How does a small helical protein hold on to a surface that is mostly greasy but edged with charge and exposed backbone? The target is a transcriptional regulator of the Lrp/AsnC family from Methylacidiphilum, and the sequence shown may be one domain of it. At the site in question, a target helix offers L121, V124, A125 and V128, with K122 adding a positive charge. Beside it lie T143 and F145 on strands, then L147 in a loop. Further along, another loop presents F163, L165 and P166. A binder has to cover the oily patches without burying unpaired charge, and still satisfy the polar groups at the edges.

All structures and binding outcomes here are computed, not measured.

Target sequence: MHNLLKVNPQLISDIVRLLEKNARLSISDIASALGISVEETAGLLKELEKEKFILAYKTIFDPEKIQKNRVRAVIEVKITPERGGGFDKLSKRIAGFEEVTSCFLMSGGYDLLVFLEGESLKEVALFVSEKLATLPGVISTATHFMLKTYKEQGIIFSAPSHFRLPVSP

The starting binder is a 76-residue minibinder of four helices. Helices 1 and 2 cover the target's helix and strands, while F74 and F75 in helix 4 reach the F163 to P166 loop, as do parts of helices 2 and 3. This is the first parent sequence, and each variant is compared with the parent sequence of its moment.

Starting binder: MNELEEFLEILRLLGIDDPDSAINAAYIYFQELVNDGYSREDLERIFNEFYEELKERFGDEFNANLFNGLFRQFFQ

In silico complex, binder last:
């Protein structure tokens, strides 16, 4: 990880700011904004990805427009502390489930806040009852459903959902 | 298993025992039925079955205003 140590820290900071605003900037646009060559820019991006400064590129879609409306739930989880007072092993195991989209260690009345998605309410219920609540070290779970998303990760979801009964023939 | 039986099993699996959480779960389940292409006649029957079951289950604690408020958009 020594090539990034020789880079001007301001260049790395500027790349981060540019990508936070628009992750789809071309290499040439980034290079122009930084005042360096396209070759230097490409090398920096590749090194940032290799060294896990950049973890992933993700696209946020409007789920209604792409017709991919999933059931989303938020689970309050209480867990038994590990020897040494940590939560890491069980938390990493919970975070490893494909159904889990986020997993946070929380202050307050519960230990983990777990976000999960399923194709149906039944899938969510089965995951909670069979995979999550049964894990050694899980004391209790409390499930809340996300009824509507207004804003997530800084992105406003503007189109309302139109759920209504079908017209009878 | 019919829709009401499946819904009640979901409540049991999740440990949902308060009326407002049950109403919220019913709303999500009903959206799934709409998306699955259930007929209007079936959806109206199921709506009434859910209303009466939750009212009987929770008695005076059943929040009819919340239930009707959430479900109103289906009857527009």

I would appreciate it if you could let me know whether replacing L with Y at position 13 (helix 1) and F with Y at position 74 (helix 4) tends to improve or spoil binding to the target.

Prediction: it tends to spoil it, so the parent sequence stays. Y13 still touches the target's A125, L126 and S129, just as L13 did. Y74 is different: F74 rested on F163 and L165 and shared a backbone-to-backbone hydrogen bond with L165, and all of that goes. The lost contacts at 74 are a likely cause, but the paired replacements cannot be judged separately.

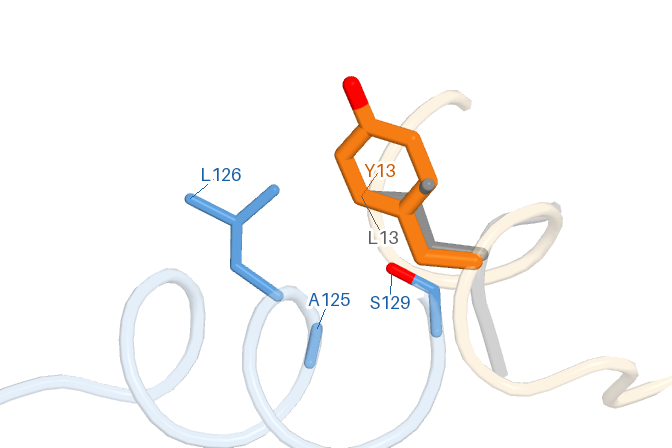
Close-up of L to Y at position 13, with the old side chain in gray, the new one in orange and the target's A125, L126 and S129 in blue. In every panel, a dashed line is a polar contact in that particular model; a bond that most other predictions lack is treated as absent in the text.

Is the variant with L to F at position 14, in helix 1, worth synthesizing if my goal is tighter binding?

Prediction: yes, likely worth it; it is expected to bind better, and F14 joins the parent sequence. L14 touches the target's A125, V128, T143 and F145. F14 keeps all four and adds L121 and V124. Elsewhere, I16 now meets F145 and the backbone of Q76 hydrogen-bonds to R164, while I10 loses A125. The larger, nonpolar ring probably helps by covering more of the oily surface.

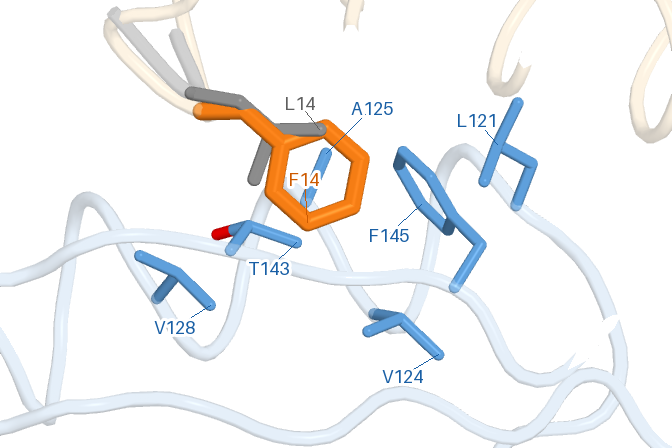
Close-up of L to F at position 14, with the target's L121, V124, A125, V128, T143 and F145 drawn.

Would you be so kind as to tell me whether the variant with N to D at position 24 (helix 2) and F to L at position 75 (helix 4) binds the target more tightly or more loosely than the parent sequence does?

Prediction: far more loosely, so neither replacement is kept. D24 stays at the fringe of F145 and L147, as N24 was. L75 loses the contact F75 had with L165. The damage also spreads: Y27 leaves L147, F30 leaves L165, and R40 gives up its hydrogen bond to the backbone of P166. The smaller side chain at 75 may reach the loop less well, though the new charge at 24 could share the blame.

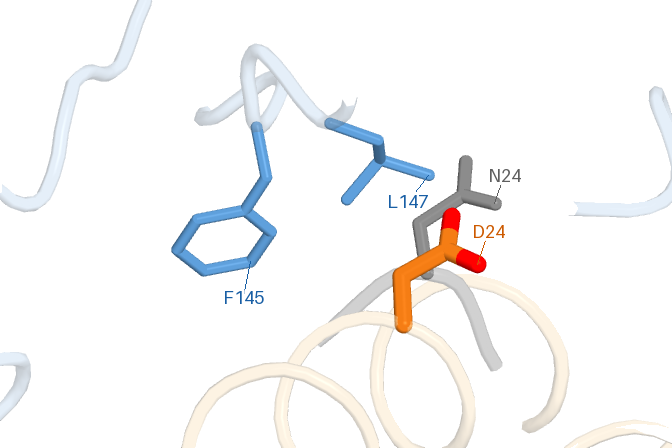
Close-up of N to D at position 24, with the target's F145 and L147 drawn.

Could you let me know whether replacing F with S at position 14 (helix 1) and Q with D at position 73 (helix 4) tends to improve or spoil binding?

Prediction: it tends to spoil it, and F14 and Q73 remain. S14 still touches the target's T143 and F145, and its backbone hydrogen-bonds to T143, but L121, V124, A125 and V128 are all given up. D73 hovers near F163 and R164 as Q73 did, and also comes near H162. Y27 loses L147. Serine is probably too small and polar to cover this greasy patch, although the change at 73 may contribute.

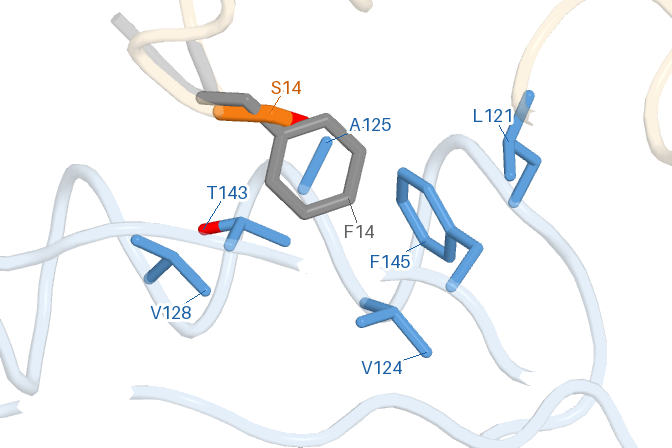
Close-up of F to S at position 14, with the target's L121, V124, A125, V128, T143 and F145 drawn.

Is the variant with I to Y at position 10 (helix 1) and A to V at position 25 (helix 2) worth synthesizing if my goal is tighter binding?

Prediction: no, it probably binds far worse, and the parent sequence is unchanged. Y10 looks good locally: it keeps the target's L121 and K122, adds A125 and forms a hydrogen bond to the backbone of K122. V25 stays against F145, like A25. Yet E6 loses its salt bridge with K122, and L13 loses L126 and S129. Perhaps the added bulk disturbs these neighbors; which replacement is responsible stays open.

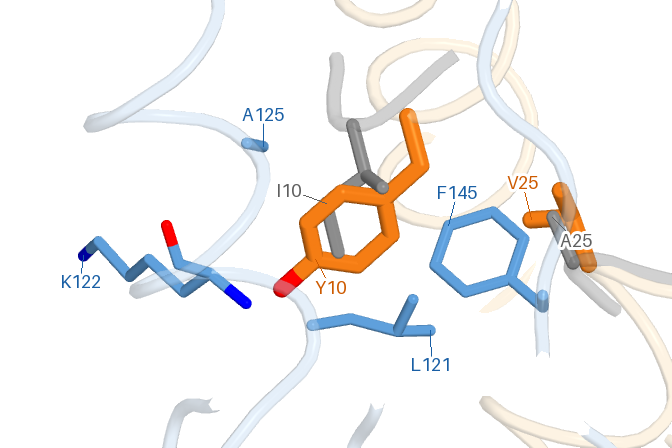
Close-up of I to Y at position 10 and A to V at position 25, with the target's L121, K122, A125 and F145 drawn.

Would you kindly tell me whether the variant with S to V at position 21 (helix 2) and A to E at position 64 (helix 4) binds more tightly or more loosely than the parent sequence does?

Prediction: more tightly, and both replacements are carried forward. S21 only grazes the target's T143 and F145, whereas V21 settles firmly against F145. Position 64 has no steady target contact before or after. V34 gains F163, while Y27 loses its hold on L147. A nonpolar side chain beside F145 plausibly explains the gain, but E64 has not been tested apart from V21.

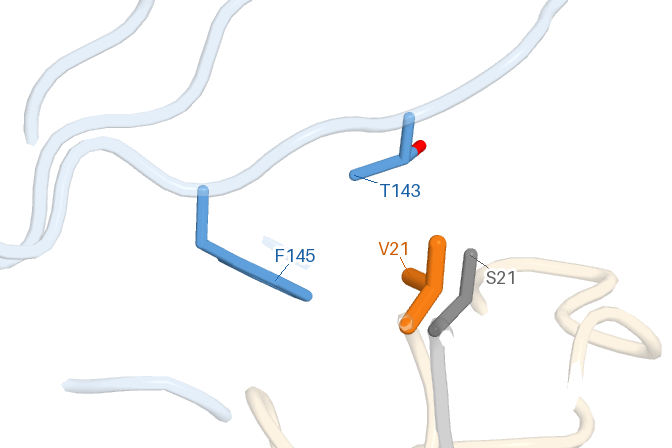
Close-up of S to V at position 21, with the target's T143 and F145 drawn.

I would be glad to know whether replacing R with D at position 72, in helix 4, tends to improve or spoil binding to the target.

Prediction: it seems to do neither, and R72 stays in the parent sequence. Neither side chain has a steady contact with the target, which probably explains why even a reversal of charge matters so little. V34 does lose F163, without a clear predicted cost.

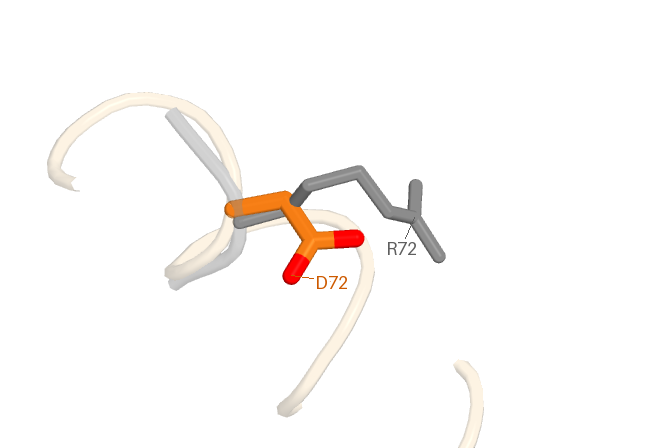
Close-up of R to D at position 72, where no target residue is close enough to be drawn.

Is the variant with N to D at position 24 (helix 2) and R to M at position 57 (helix 3) worth synthesizing if my goal is tighter binding?

Prediction: no, it probably binds worse, so N24 and R57 are retained. D24 keeps the contact N24 has with the target's L147, and position 57 touches nothing steadily in either form. V34 loses F163. A negative charge beside greasy L147 may be unfavorable, but the companion replacement leaves that unproven.

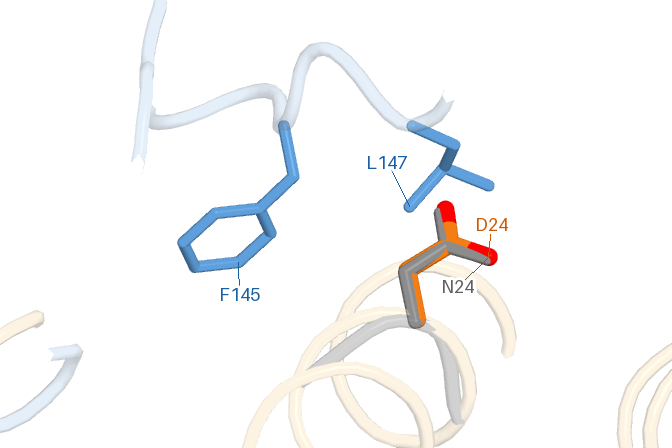
Close-up of N to D at position 24, with the target's F145 and L147 drawn.

May I ask whether the variant with Y to R at position 27 (helix 2) and N to E at position 65 (helix 4) binds the target more tightly or more loosely than the parent sequence does?

Prediction: more loosely, and the parent sequence keeps Y27 and N65. Y27 only brushes the target's L147; R27 lies against F163 instead. Around it, V34 loses F163, and F30 and R40 both lose L165. Position 65 makes no steady contact either way. One new contact seems a poor trade for several lost ones, though the two replacements are not separated.

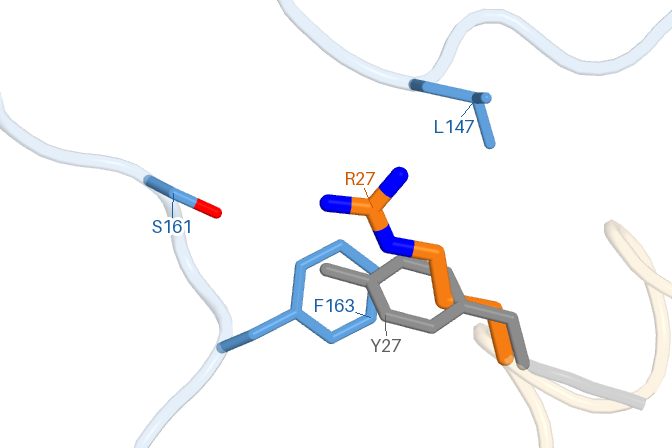
Close-up of Y to R at position 27, with the target's L147, S161 and F163 drawn.

Please let me know whether replacing E with A at position 53, in helix 3, tends to improve or spoil binding to the target.

Prediction: it seems to do neither, and E53 is kept. The position has no steady target contact with either side chain, so a small effect is unsurprising. N35 picks up a hydrogen bond to the target's N69, but no clear benefit is expected from it.

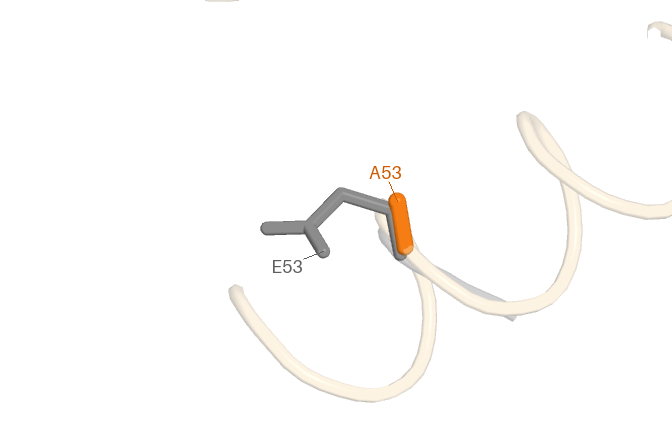
Close-up of E to A at position 53, where no target residue is close enough to be drawn.

Is the variant with Y to D at position 29 and V to F at position 34, both in helix 2, worth synthesizing if my goal is tighter binding?

Prediction: no, it probably binds far worse, and neither replacement is adopted. D29 still touches the target's L121, as Y29 does, but F34 loses the contact V34 makes with F163. Q31 also leaves F163, while F30 and R40 leave L165. Trading an aromatic ring for a charge next to L121 is probably harmful, yet the share due to F34 is unknown.

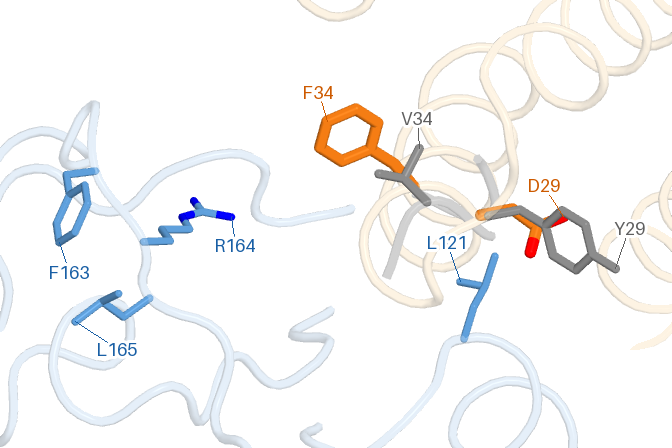
Close-up of Y to D at position 29 and V to F at position 34, with the target's L121, F163, R164 and L165 drawn.

Would you tell me whether the variant with F to H at position 67, in helix 4, binds the target more tightly or more loosely than the parent sequence does?

Prediction: neither; it binds about as well, and F67 stays. Neither side chain makes a steady contact with the target, which fits the unchanged outcome despite the switch to a more polar ring.

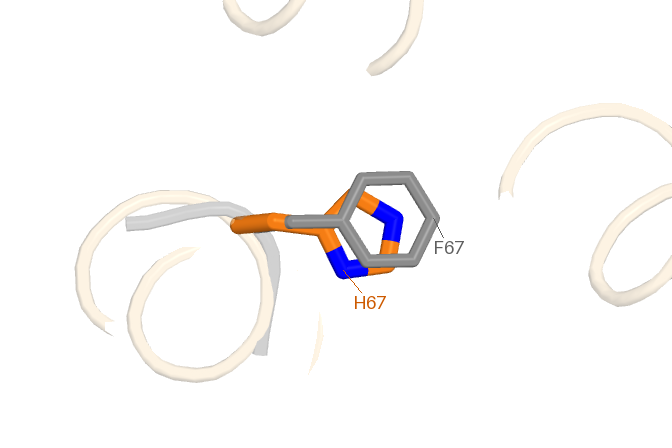
Close-up of F to H at position 67, where no target residue is close enough to be drawn.

I would like to know whether replacing L with F at position 13 (helix 1) and F with Y at position 75 (helix 4) tends to improve or spoil binding to the target.

Prediction: it tends to spoil it, so L13 and F75 remain. F13 meets the same target residues as L13: A125, L126 and S129. Y75 stays on L165, as F75 does. The contacts therefore do not explain the loss, and neither replacement can be singled out.

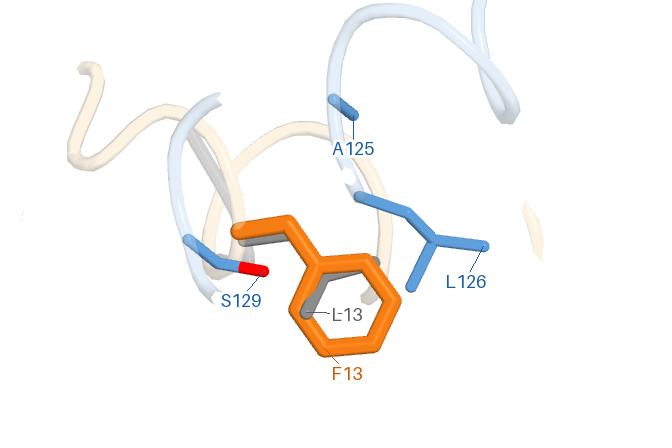
Close-up of L to F at position 13, with the target's A125, L126 and S129 drawn.

Is the variant with F to W at position 14, in helix 1, worth synthesizing if my goal is tighter binding?

Prediction: no, it probably binds far worse, and F14 holds its place. W14 keeps every target contact of F14, adds A73 and I75, and forms a hydrogen bond to the backbone of L121. Y29, however, loses L121. Tryptophan may simply be too large here, so that extra contacts come at a strain the contacts themselves do not show.

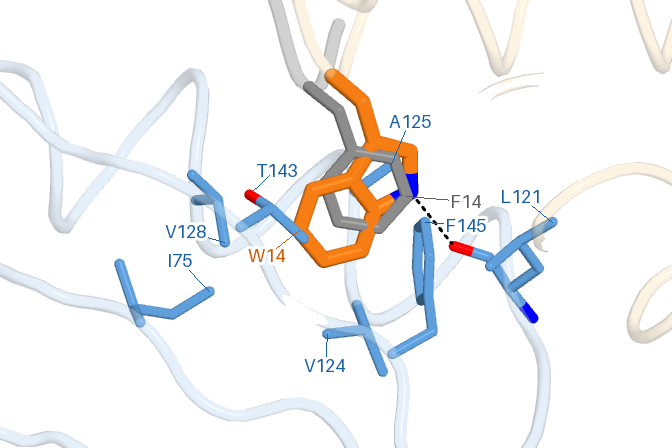
Close-up of F to W at position 14, with the target's I75, L121, V124, A125, V128, T143 and F145 drawn.

Would you be so good as to say whether the variant with Y to L at position 29, in helix 2, binds more tightly or more loosely than the parent sequence does?

Prediction: more loosely, so Y29 stays. Y29 rests on the target's L121, while L29 hardly reaches it. L13 gains K122, but E6 loses its salt bridge with that same lysine. The smaller side chain, lacking an aromatic ring, probably covers L121 less well.

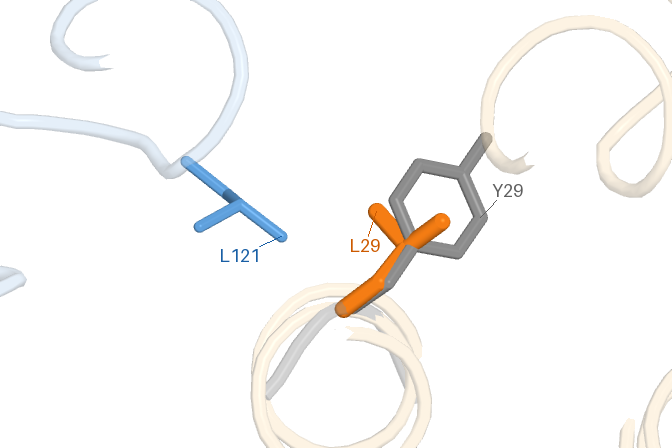
Close-up of Y to L at position 29, with the target's L121 drawn.

The best design overall is thus the parent sequence carrying F14, V21 and E64. It is predicted to bind far better than the starting binder.

Final binder: MNELEEFLEILRLFGIDDPDVAINAAYIYFQELVNDGYSREDLERIFNEFYEELKERFGDEFNENLFNGLFRQFFQ

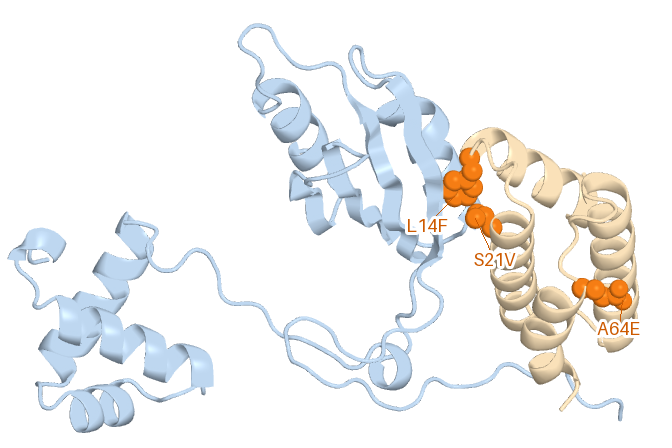
The whole final complex, with the target in pale blue, the binder in pale orange and the side chains that differ from the start as orange spheres.

What does this target want from a binder? The predictions favor a phenylalanine at position 14, set among L121, V124, A125, V128, T143 and F145. Leucine covers less, tryptophan fares far worse despite touching more, and serine also loses ground, though it was tested with a second change. Nearby, a modest nonpolar side chain such as V21 appears to suit F145, with the caveat that E64 arrived alongside it.

Position 29 favors tyrosine against L121; leucine alone weakens the predicted binding. Keeping I10 and L13 looks prudent, since larger aromatic replacements there appear only in losing pairs. E6 offers a charge partner for K122, and E32 a hydrogen bond to the backbone of L121; neither was varied. At the far loop, F74 and F75 serve F163 and L165, and changes to them also appear only in losing pairs.

What to avoid is a new negative charge at 24 or 29, or arginine at 27, though each of these was tested with a partner. Positions 53, 67 and 72, away from the interface, tolerate the single replacements tried. The broader lesson is to fit the greasy patch snugly, and to check what neighboring residues lose before trusting a new contact.